Mutating an antibody Fv against a DUF1797 family protein

The target is a DUF1797 family protein from Lactobacillaceae.

Target sequence: MMKSKLIPIIKRLQAMTLAKDAHDQRREFTAYGVYVCEVIYRQSENEFIIVRNREQEQLVFDDLDLAAIEIFNCLYDFYESF

Starting Fv, numbered sequentially along each chain: VH: EVQLQQSGAELVKPGASVKLSCTASGFTSTRNFSHWVKQRPEQGLEWIGRIDMEDGDTRYDPKFQGKATITADTSSNSAYLQVSSLTSEDTAVYYCARKLRGTFGMIYWGQGTSVTVSS VL: DIQMTQTTSSLSASLGDRVTISCRASQDIIRFLNWYQQKPDGTVKLLIYYSNNLQSGVPSRFSGSGSGTDYSLTISNLEQEDVATYFCQQDYTLPYTFGGGTKLEIK

A model of the two together, with the target as the first chain:
């Protein structure tokens, strides 16, 4: 039995597409208590916006799988730098 | 050069309906949204709604549900706004605008169409 | 609905001045704020998107800043062509909403 690190991210993103209030449309991803990235779901466009830590760098995805992969990569890159 | 051309000014009677058009040129992608915005001098700018030019999905401000209907014709790269049961409150300039997928803000705007409702 | 407030409805300044136009959201909009310019002839164009990004073709004397609920547009080295009404707009949640506008005039 293999344990996916991607499935929990996907489940979180799916839950965001069903959220009804503003703070449920916004989630932080951290590693070791450090903010790595933030994801925001815009219901009007059905798009995920991924914001990197402090760097005002934003990527936009209209595909849930691609958004999840980007979040995974952000976390993986962060772990590798330590 | 991208251009949004809106239909001409309308003078209409109360109770009637009007259908405004907005045709884009200078791009052919359907990966965008057509928005409609109402402007009355005393009220400022009001967002009416938008249509996804790719799949026809519409969203409206609740204040305009049943009052406004947004449609599109992707073959002509056009969007339409129909305003029904016209009253003096509907006298305004109506703008169309395009927001591209993967970006922020409405980057292309039409010139506006003046609608005057009078008896 | 998210209310957008521009407390200054009109502003008068001289050529070459630096002006700042404020906009406040009724809740955190996470930098999903755009600035539009409406010229006296009715022409509308996007100036700033996502709080502080300058739209292509817009002069660099325009800049945006802010986060949370408080945002501003700054015009440095004011020129005659900057006579317009400036609107903030949130695109965080539906319905999209605009500020009441700030009309800029030159003395």
């Amino acid at each position: 039995m293999m344990k996916s690190k991607l499935i929990p991210i996907i489940k979180r993103l799916q839950a965001m597409t069903l959220a009804k209030d503003a703070h449920d449309q916004r989630r932080e991803f951290t590693a070791y208590g450090v903010y790595v990235c933030e994801v925001i779901y815009r219901q009007s466009e059905n798009e995920f916006i991924i914001v990197r830590n402090r760097e005002q760098e934003q990527l936009v995805f209209d595909d849930l799988d691609l958004a999840a992969i980007e979040i995974f990569n952000c976390l993986y890159d962060f772990y590798e730098s330590f | 050069e991208v251009q949004l051309q809106q239909s001409g000014a309308e003078l209409v009677k109360p109770g009637a309906s009007v259908k405004l058009s907005c045709t884009a040129s200078g791009f052919t992608s359907t990966r965008n949204f057509s928005h409609w915005v109402k402007q009355r001098p005393e009220q400022g700018l009001e967002w009416i709604g938008r249509i996804d030019m790719e799949d026809g999905d519409t969203r409206y401000d609740p204040k305009f549900q049943g009052k406004a209907t947004i449609t599109a014709d992707t073959s002509s790269n056009s969007a339409y706004l129909q305003v029904s049961s016209l009253t003096s409150e509907d006298t305004a300039v109506y703008y169309c605008a395009r927001k591209l997928r993967g970006t922020f803000g409405m980057i292309y705007w039409g010139q506006g169409t003046s609608v005057t409702v009078s008896s | 609905d998210i209310q957008m407030t521009q407390t200054t409805s009109s502003l008068s300044a001289s050529l070459g001045d630096r002006v700042t136009i404020s906009c406040r959201a009724s809740q955190d909009i996470i930098r999903f704020l755009n600035w539009y310019q409406q010229k006296p002839d009715g022409t509308v164009k996007l100036l700033i998107y996502y709080s502080n990004n300058l739209q292509s073709g817009v002069p660099s004397r325009f800049s945006g800043s802010g986060s949370g609920t408080d945002y501003s547009l700054t015009i440095s080295n004011l020129e005659q062509e900057d006579v317009a009404t400036y609107f903030c707009q949130q695109d965080y949640t539906l319905p999209y909403t605009f500020g009441g506008g700030t009309k800029l005039e030159i003395k």

All structures and outcomes here are computed predictions, not experimental measurements.

The first mutant changes heavy Phe33 to His, heavy Arg59 to Phe and light Tyr50 to Ser. These residues, in CDR-H1, H2 and L2, respectively pack against target Glu45, hydrogen-bond to the Gln43 backbone and pack against Gln58. Relative to the starting design, predicted binding deteriorates. Heavy His33 and light Ser50 only graze their partners, and heavy Phe59 finds none, so lost contact is the likely cause.

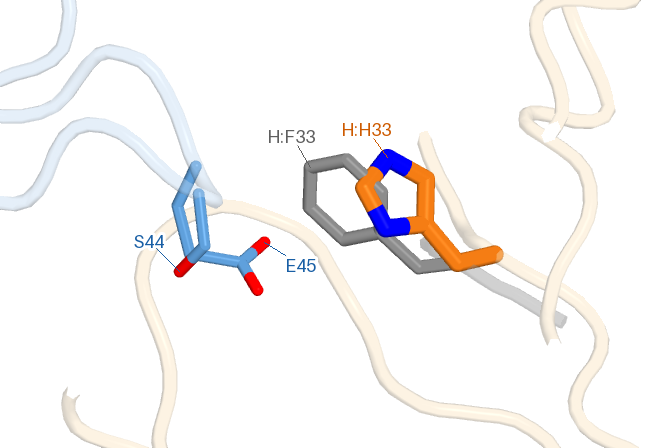
Heavy Phe33 to His beside target Ser44 and Glu45, with the old side chain gray, the new one orange and target residues blue. Dashes in these pictures mark polar contacts in a single prediction; only those that persist from model to model count as bonds in the text.

The starting design remains the current lead. The next mutant changes heavy Gly102 to Arg in CDR-H3, where the backbone bonds to target Glu47, and light Asp91 to Ser in CDR-L3, where the acid pairs with target Arg42. This leaves predicted binding about as it is, and neither mutation is kept. The new arginine adds contacts with target Val60 and Asp62, perhaps offsetting the lost salt bridge.

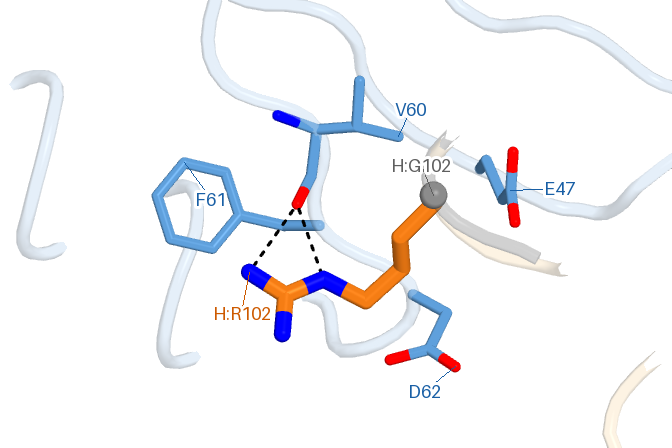
Heavy Gly102 to Arg, with target Glu47, Val60 and Asp62.

Heavy Arg50 to Tyr and heavy Arg59 to Asn replace CDR-H2 residues bonded to the backbone of target Ser44 and Gln43, while light Asp91 to Arg replaces the partner of target Arg42. Per the model, this combination probably lowers affinity sharply. No reliable complex emerges, though repulsion between light Arg91 and target Arg42 could contribute.

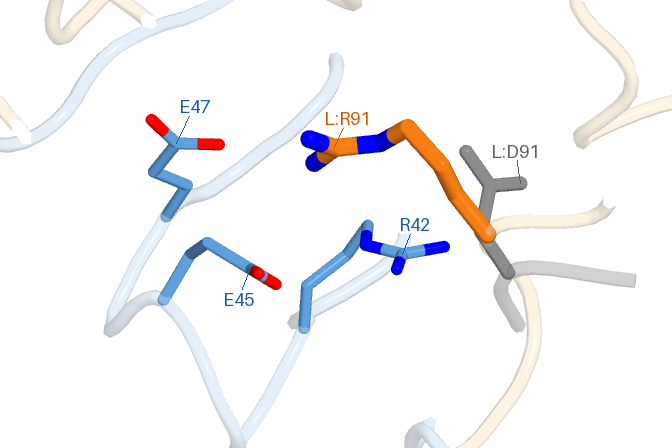
Light Asp91 to Arg, with target Arg42, Glu45 and Glu47.

Next come heavy Lys99 to Asn and light Phe32 to Tyr. The CDR-H3 lysine pairs with target Glu45 and Glu47, and the CDR-L1 phenylalanine lies against target Ile40, Arg42 and Ile49. Predicted binding is greatly diminished. The model cannot place this mutant with confidence; losing a charge near two acids and adding a hydroxyl near two isoleucines are both plausible costs.

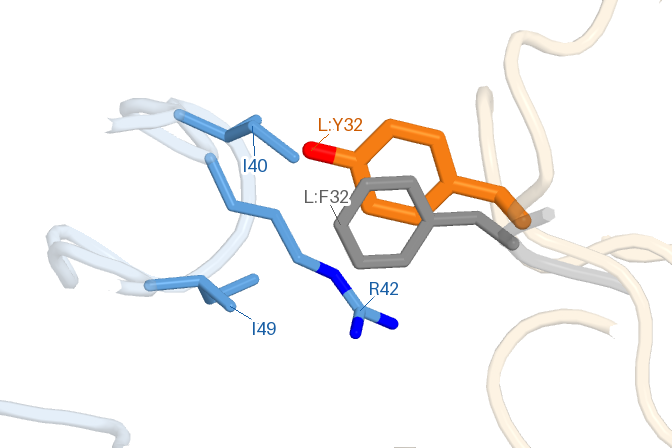
Light Phe32 to Tyr, with target Ile40, Arg42 and Ile49.

Heavy Arg101 to Trp, light Asp28 to Asn and light Asp91 to Leu replace residues that form salt bridges with target Glu47, Arg26 and Arg42, respectively. This mutant is expected to underperform the current lead by a wide margin. Its placement is again uncertain, possibly because so much charge pairing disappears at once.

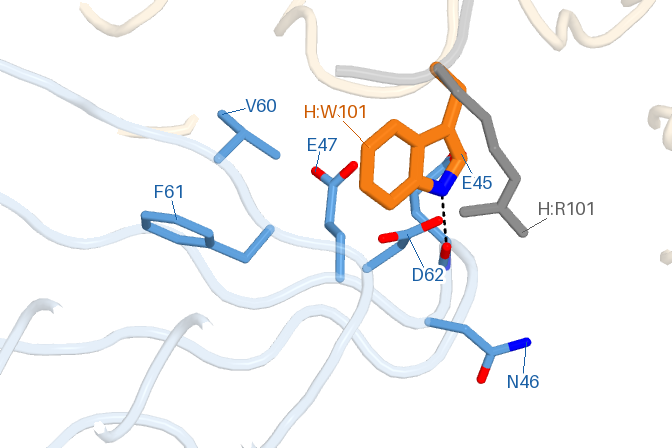
Heavy Arg101 to Trp, with target Glu45, Glu47 and Asp62.

Within CDR-L1, the next mutant changes light Ile30 to Trp and light Phe32 to Leu. The isoleucine rests on target Arg26 and Ile40, the phenylalanine on Ile40, Arg42 and Ile49. Relative to the current lead, predicted binding improves, and both mutations are carried forward. The new side chains touch the same residues, so the pair may simply fit these strands better. Heavy Arg101 also gains a salt bridge to target Asp62, while light Asp28 loses its bridge to Arg26.

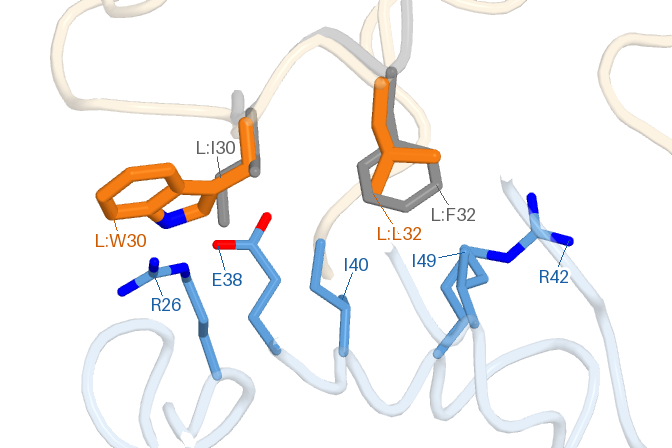
Light Ile30 to Trp and Phe32 to Leu, with target Arg26, Ile40, Arg42 and Ile49.

On this new lead, light Leu32 to Phe restores the ring beside target Ile40, Arg42 and Ile49, and light Thr93 to Arg replaces a CDR-L3 residue that touches Ala22 and bonds to Gln25. Together they greatly weaken predicted binding. The phenylalanine keeps the same partners, but the arginine retains only target Ala22, and neighboring light Tyr92 loses its bond to Gln25. Either mutation could be responsible.

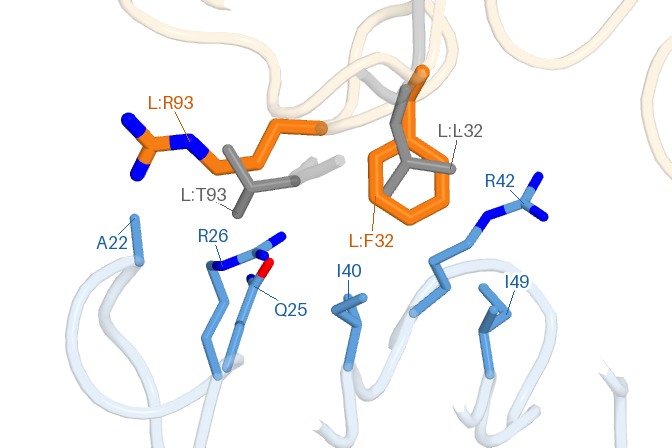
Light Leu32 to Phe and Thr93 to Arg, with target Ala22, Gln25, Ile40 and Ile49.

Light Leu32 to Phe is next paired with heavy Arg50 to Phe, which replaces a hydrogen-bond donor to target Ser44. Per the model, affinity probably falls. Heavy Phe50 packs against target Ser44 and Glu45 but cannot hydrogen-bond. In both mutants that restore light Phe32, heavy Thr103 loses its backbone bond to target Arg42, hinting that the ring fits less well than leucine.

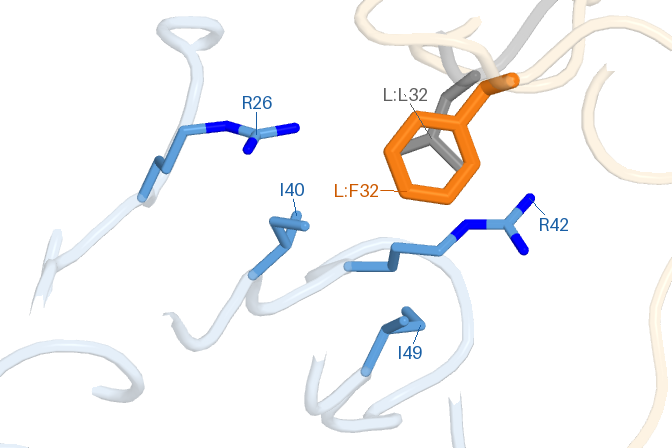
Light Leu32 to Phe, with target Ile40, Arg42 and Ile49.

In CDR-L3, the next mutant changes light Tyr92 to Leu, Thr93 to Lys and Tyr96 to Ala. The first two contact target Ala22 and Gln25, with the tyrosine also reaching Ile40; the third packs against target Ser44 and bonds to Glu45. Predicted binding is diminished. The leucine and lysine make only glancing contact and the alanine nothing consistent, which probably loosens the loop's hold.

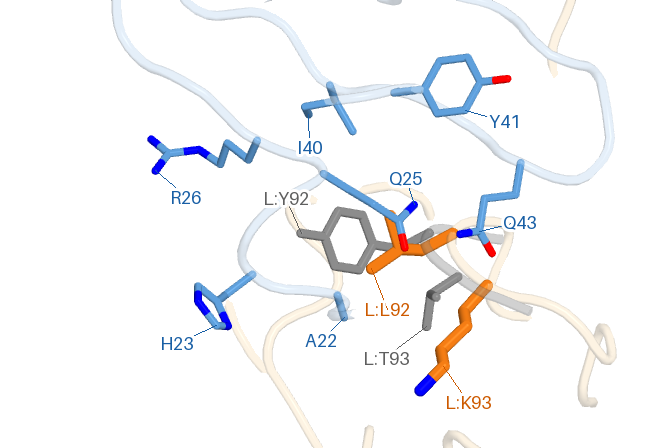
Light Tyr92 to Leu and Thr93 to Lys, with target Ala22, Gln25 and Ile40.

Heavy Phe104 to Ile replaces a CDR-H3 ring lying on target Arg42, Ile49 and Val60, and light Leu32 to Tyr alters the adjoining contact with Ile40, Arg42 and Ile49. The mutant is expected to fall far short of the current lead. The isoleucine no longer reaches target Arg42, while the tyrosine keeps the same partners. Less coverage at one position and extra polar bulk at the other may both matter.

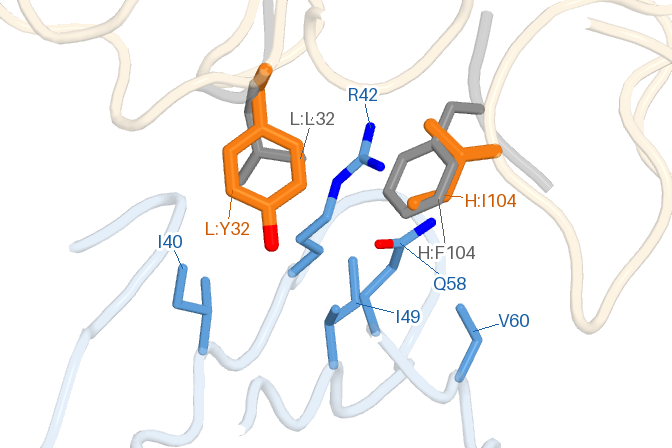
Heavy Phe104 to Ile and light Leu32 to Tyr, with target Ile40, Arg42, Ile49 and Val60.

The next mutant combines heavy Thr103 to Lys, light Tyr92 to Leu and light Tyr96 to Arg. The old residues bond to target Arg42, to Ala22 and Gln25, and to Glu45, respectively. Predicted binding is essentially unchanged, and the current lead stays. The lysine and leucine make little contact, but light Arg96 bonds to target Ser44 and pairs with Glu45, which may compensate despite its closeness to Arg42.

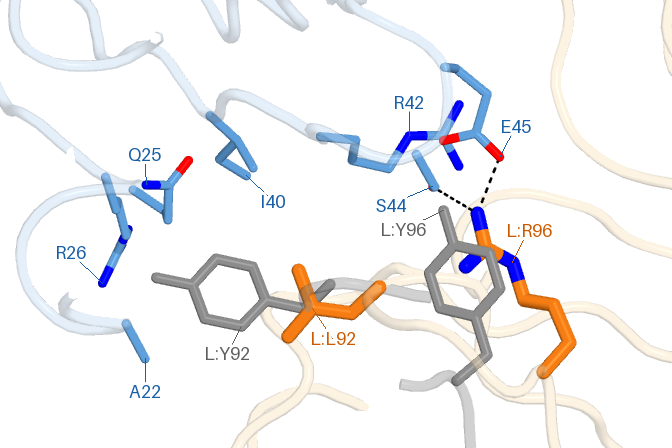
Light Tyr92 to Leu and Tyr96 to Arg, with target Gln25, Arg42, Ser44 and Glu45.

Heavy Arg59 to Asn, heavy Arg101 to Tyr and light Tyr92 to Phe replace residues that respectively bond to target Gln43, pair with Glu47 and Asp62, and bond to Ala22 and Gln25. This set weakens predicted binding. The Fv shifts, the asparagine loses contact and the phenylalanine merely brushes the surface. Heavy Tyr101 bonds to target Asp62, but a neutral ring probably serves this acidic region less well.

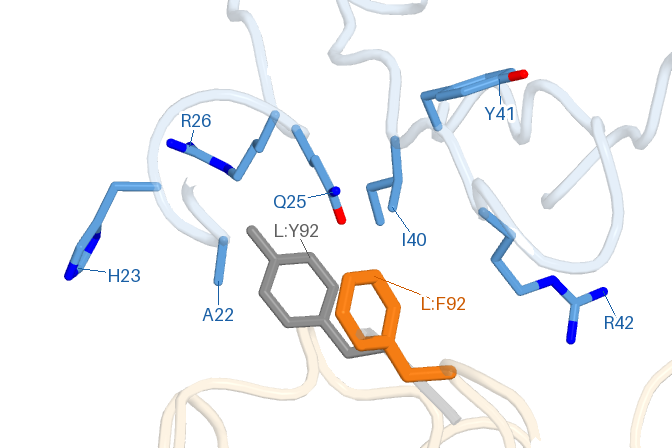
Light Tyr92 to Phe, with target Ala22, Gln25 and Ile40.

Heavy Arg101 to Tyr now accompanies light Tyr50 to Ser, at the contact with target Gln58, and light Tyr96 to Asp, at the bond to target Glu45. Per the model, affinity probably drops steeply. All three new residues make hydrogen bonds, but the arginine's salt bridges are gone and light Asp96 sits close to target Glu45, where repulsion is likely.

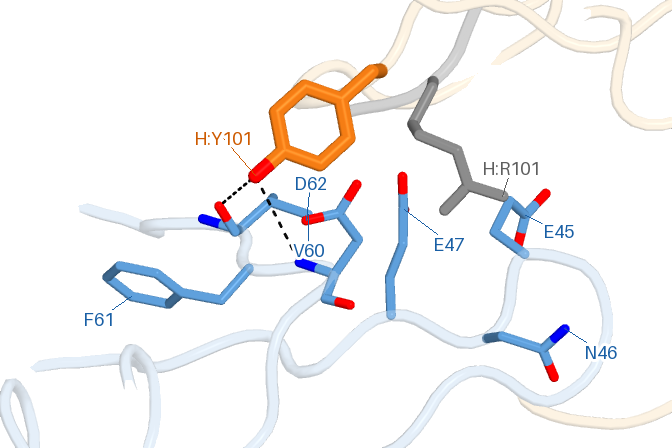
Heavy Arg101 to Tyr, with target Glu47, Phe61 and Asp62.

Heavy Arg31 to Leu in CDR-H1 and heavy Lys99 to Glu replace the salt-bridge partners of target Asp62 and Glu45, while light Thr93 to Asn alters the contact with Ala22 and Gln25. Predicted binding is severely diminished. No dependable structure results, but placing a glutamate near target Glu45 is a plausible liability.

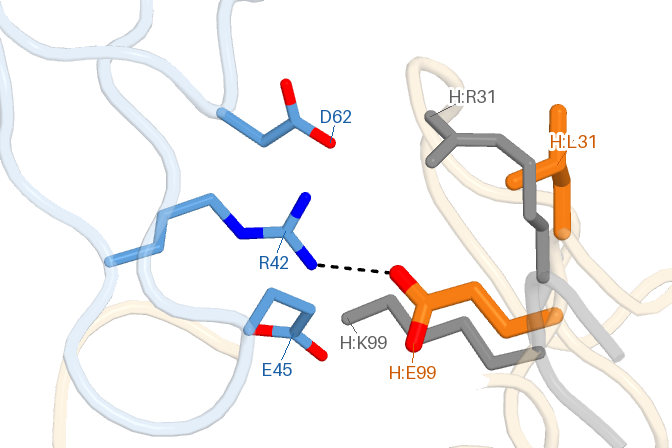
Heavy Arg31 to Leu and Lys99 to Glu, with target Arg42, Glu45 and Asp62.

Another CDR-L3 mutant changes light Tyr92 to Leu, Thr93 to Arg and Leu94 to His. The first two contact target Ala22 and Gln25, and the third rests on Ser44. It is predicted to outbind the current lead, and all three mutations are carried forward. The Fv shifts so that light Leu92 and Arg93 pack against target Asp24, the arginine forming a salt bridge, while light His94 bonds to Ser44 and Glu45. The leucine and arginine each appeared earlier without a gain, so the benefit probably depends on the combination.

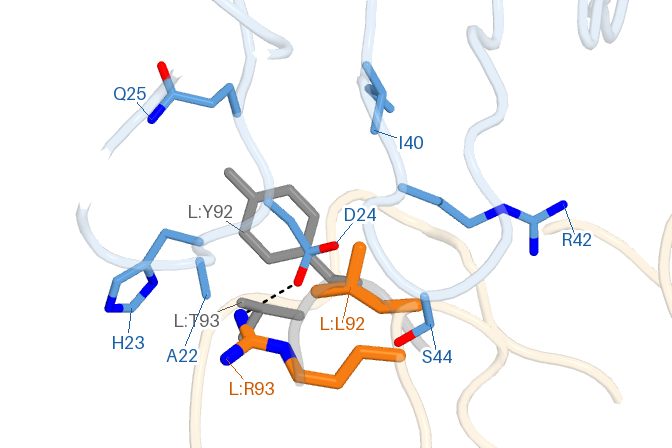
Light Tyr92 to Leu and Thr93 to Arg, with target Ala22, Asp24 and Gln25.

On this lead, light Tyr50 to Gln and light Asn53 to Val replace the CDR-L2 partners of target Gln58, and light Asp91 to Gly replaces the acid facing target Arg42. Predicted binding deteriorates markedly. The glutamine still engages target Gln58, but the valine makes no lasting contact and the glycine keeps only a backbone bond to Arg42. The lost polar contacts probably contribute.

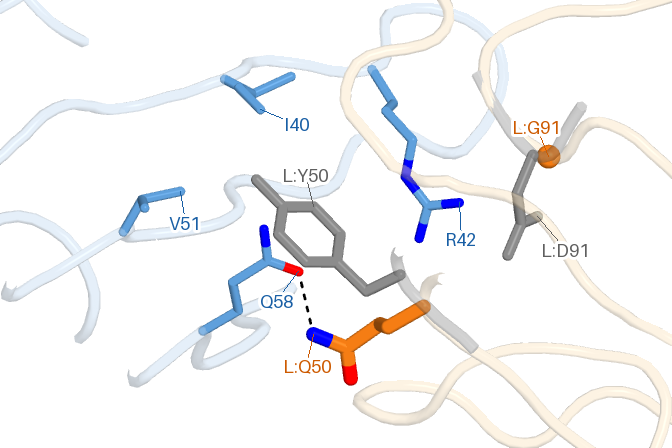
Light Tyr50 to Gln and Asp91 to Gly, with target Arg42 and Gln58.

Light Trp30 to Ser, Tyr50 to Arg and Asp91 to Glu replace the residues that respectively cover target Asp24 to Arg26 and Ile40, rest on Gln58, and pair with Arg42. They strongly weaken predicted binding. Without a reliable structure the cause is unclear, although serine could hardly cover the tryptophan's patch.

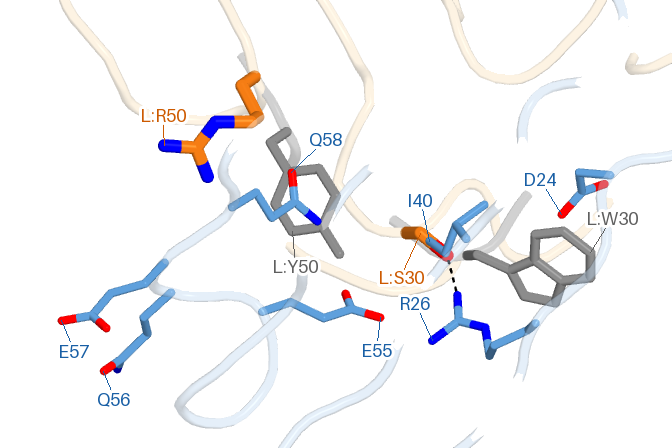
Light Trp30 to Ser and Tyr50 to Arg, with target Asp24, Arg26, Ile40 and Gln58.

Heavy Thr103 to Arg changes a residue that now only grazes target Arg42. It comes with light Arg31 to Tyr, at a bond to target Asn53, and light Leu32 to Asp, beside target Ile40, Arg42 and Ile49. Per the model, affinity probably falls a long way. The Fv shifts, the tyrosine bonds to target Arg54, and the arginine adds little. The aspartate pairs with target Arg42 but abandons both isoleucines, likely a poor exchange.

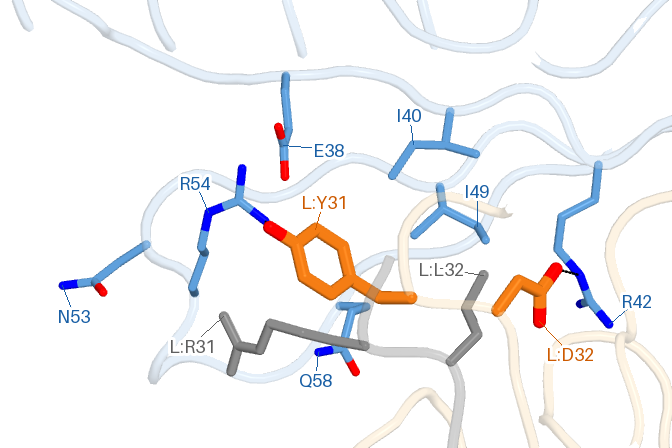
Light Arg31 to Tyr and Leu32 to Asp, with target Ile40, Arg42, Ile49, Asn53 and Arg54.

The best design overall carries light Ile30 to Trp, Phe32 to Leu, Tyr92 to Leu, Thr93 to Arg and Leu94 to His, with the heavy chain unchanged. It is predicted to bind far better than the starting Fv, and its interface is modelled with moderate confidence.

Final sequence: VH: EVQLQQSGAELVKPGASVKLSCTASGFTSTRNFSHWVKQRPEQGLEWIGRIDMEDGDTRYDPKFQGKATITADTSSNSAYLQVSSLTSEDTAVYYCARKLRGTFGMIYWGQGTSVTVSS VL: DIQMTQTTSSLSASLGDRVTISCRASQDIWRLLNWYQQKPDGTVKLLIYYSNNLQSGVPSRFSGSGSGTDYSLTISNLEQEDVATYFCQQDLRHPYTFGGGTKLEIK

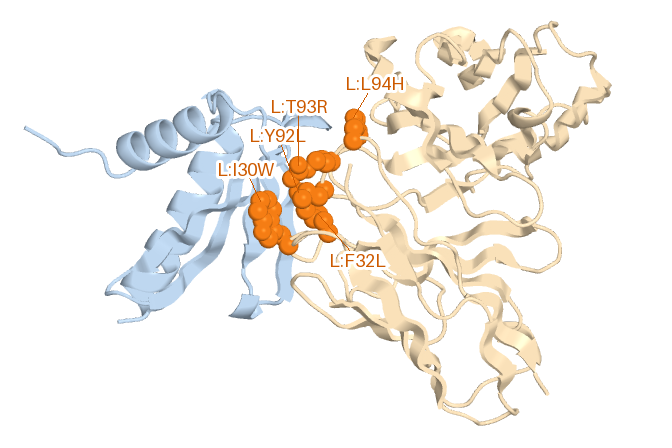
The final complex, with the target pale blue, the Fv pale orange and the mutated side chains as orange spheres.

The predictions favor nonpolar cover over target Ile40, Ile49 and Val60, supplied by light Trp30, light Leu32 and heavy Phe104, with light Tyr50 against target Gln58. Around this core they favor complementary charges: light Asp91 facing target Arg42, and arginines at light 93, heavy 50 and heavy 101 facing target Asp24, Glu45 and Asp62. Hydrogen-bonding groups such as heavy Arg59, light His94 and light Tyr96 suit target Ser44 and Glu45. The predictions disfavor acids near target Glu45, neutral replacements for heavy Arg101, and aromatic or acidic side chains at light 32. Because every mutant combines mutations, these single-position preferences remain inferences.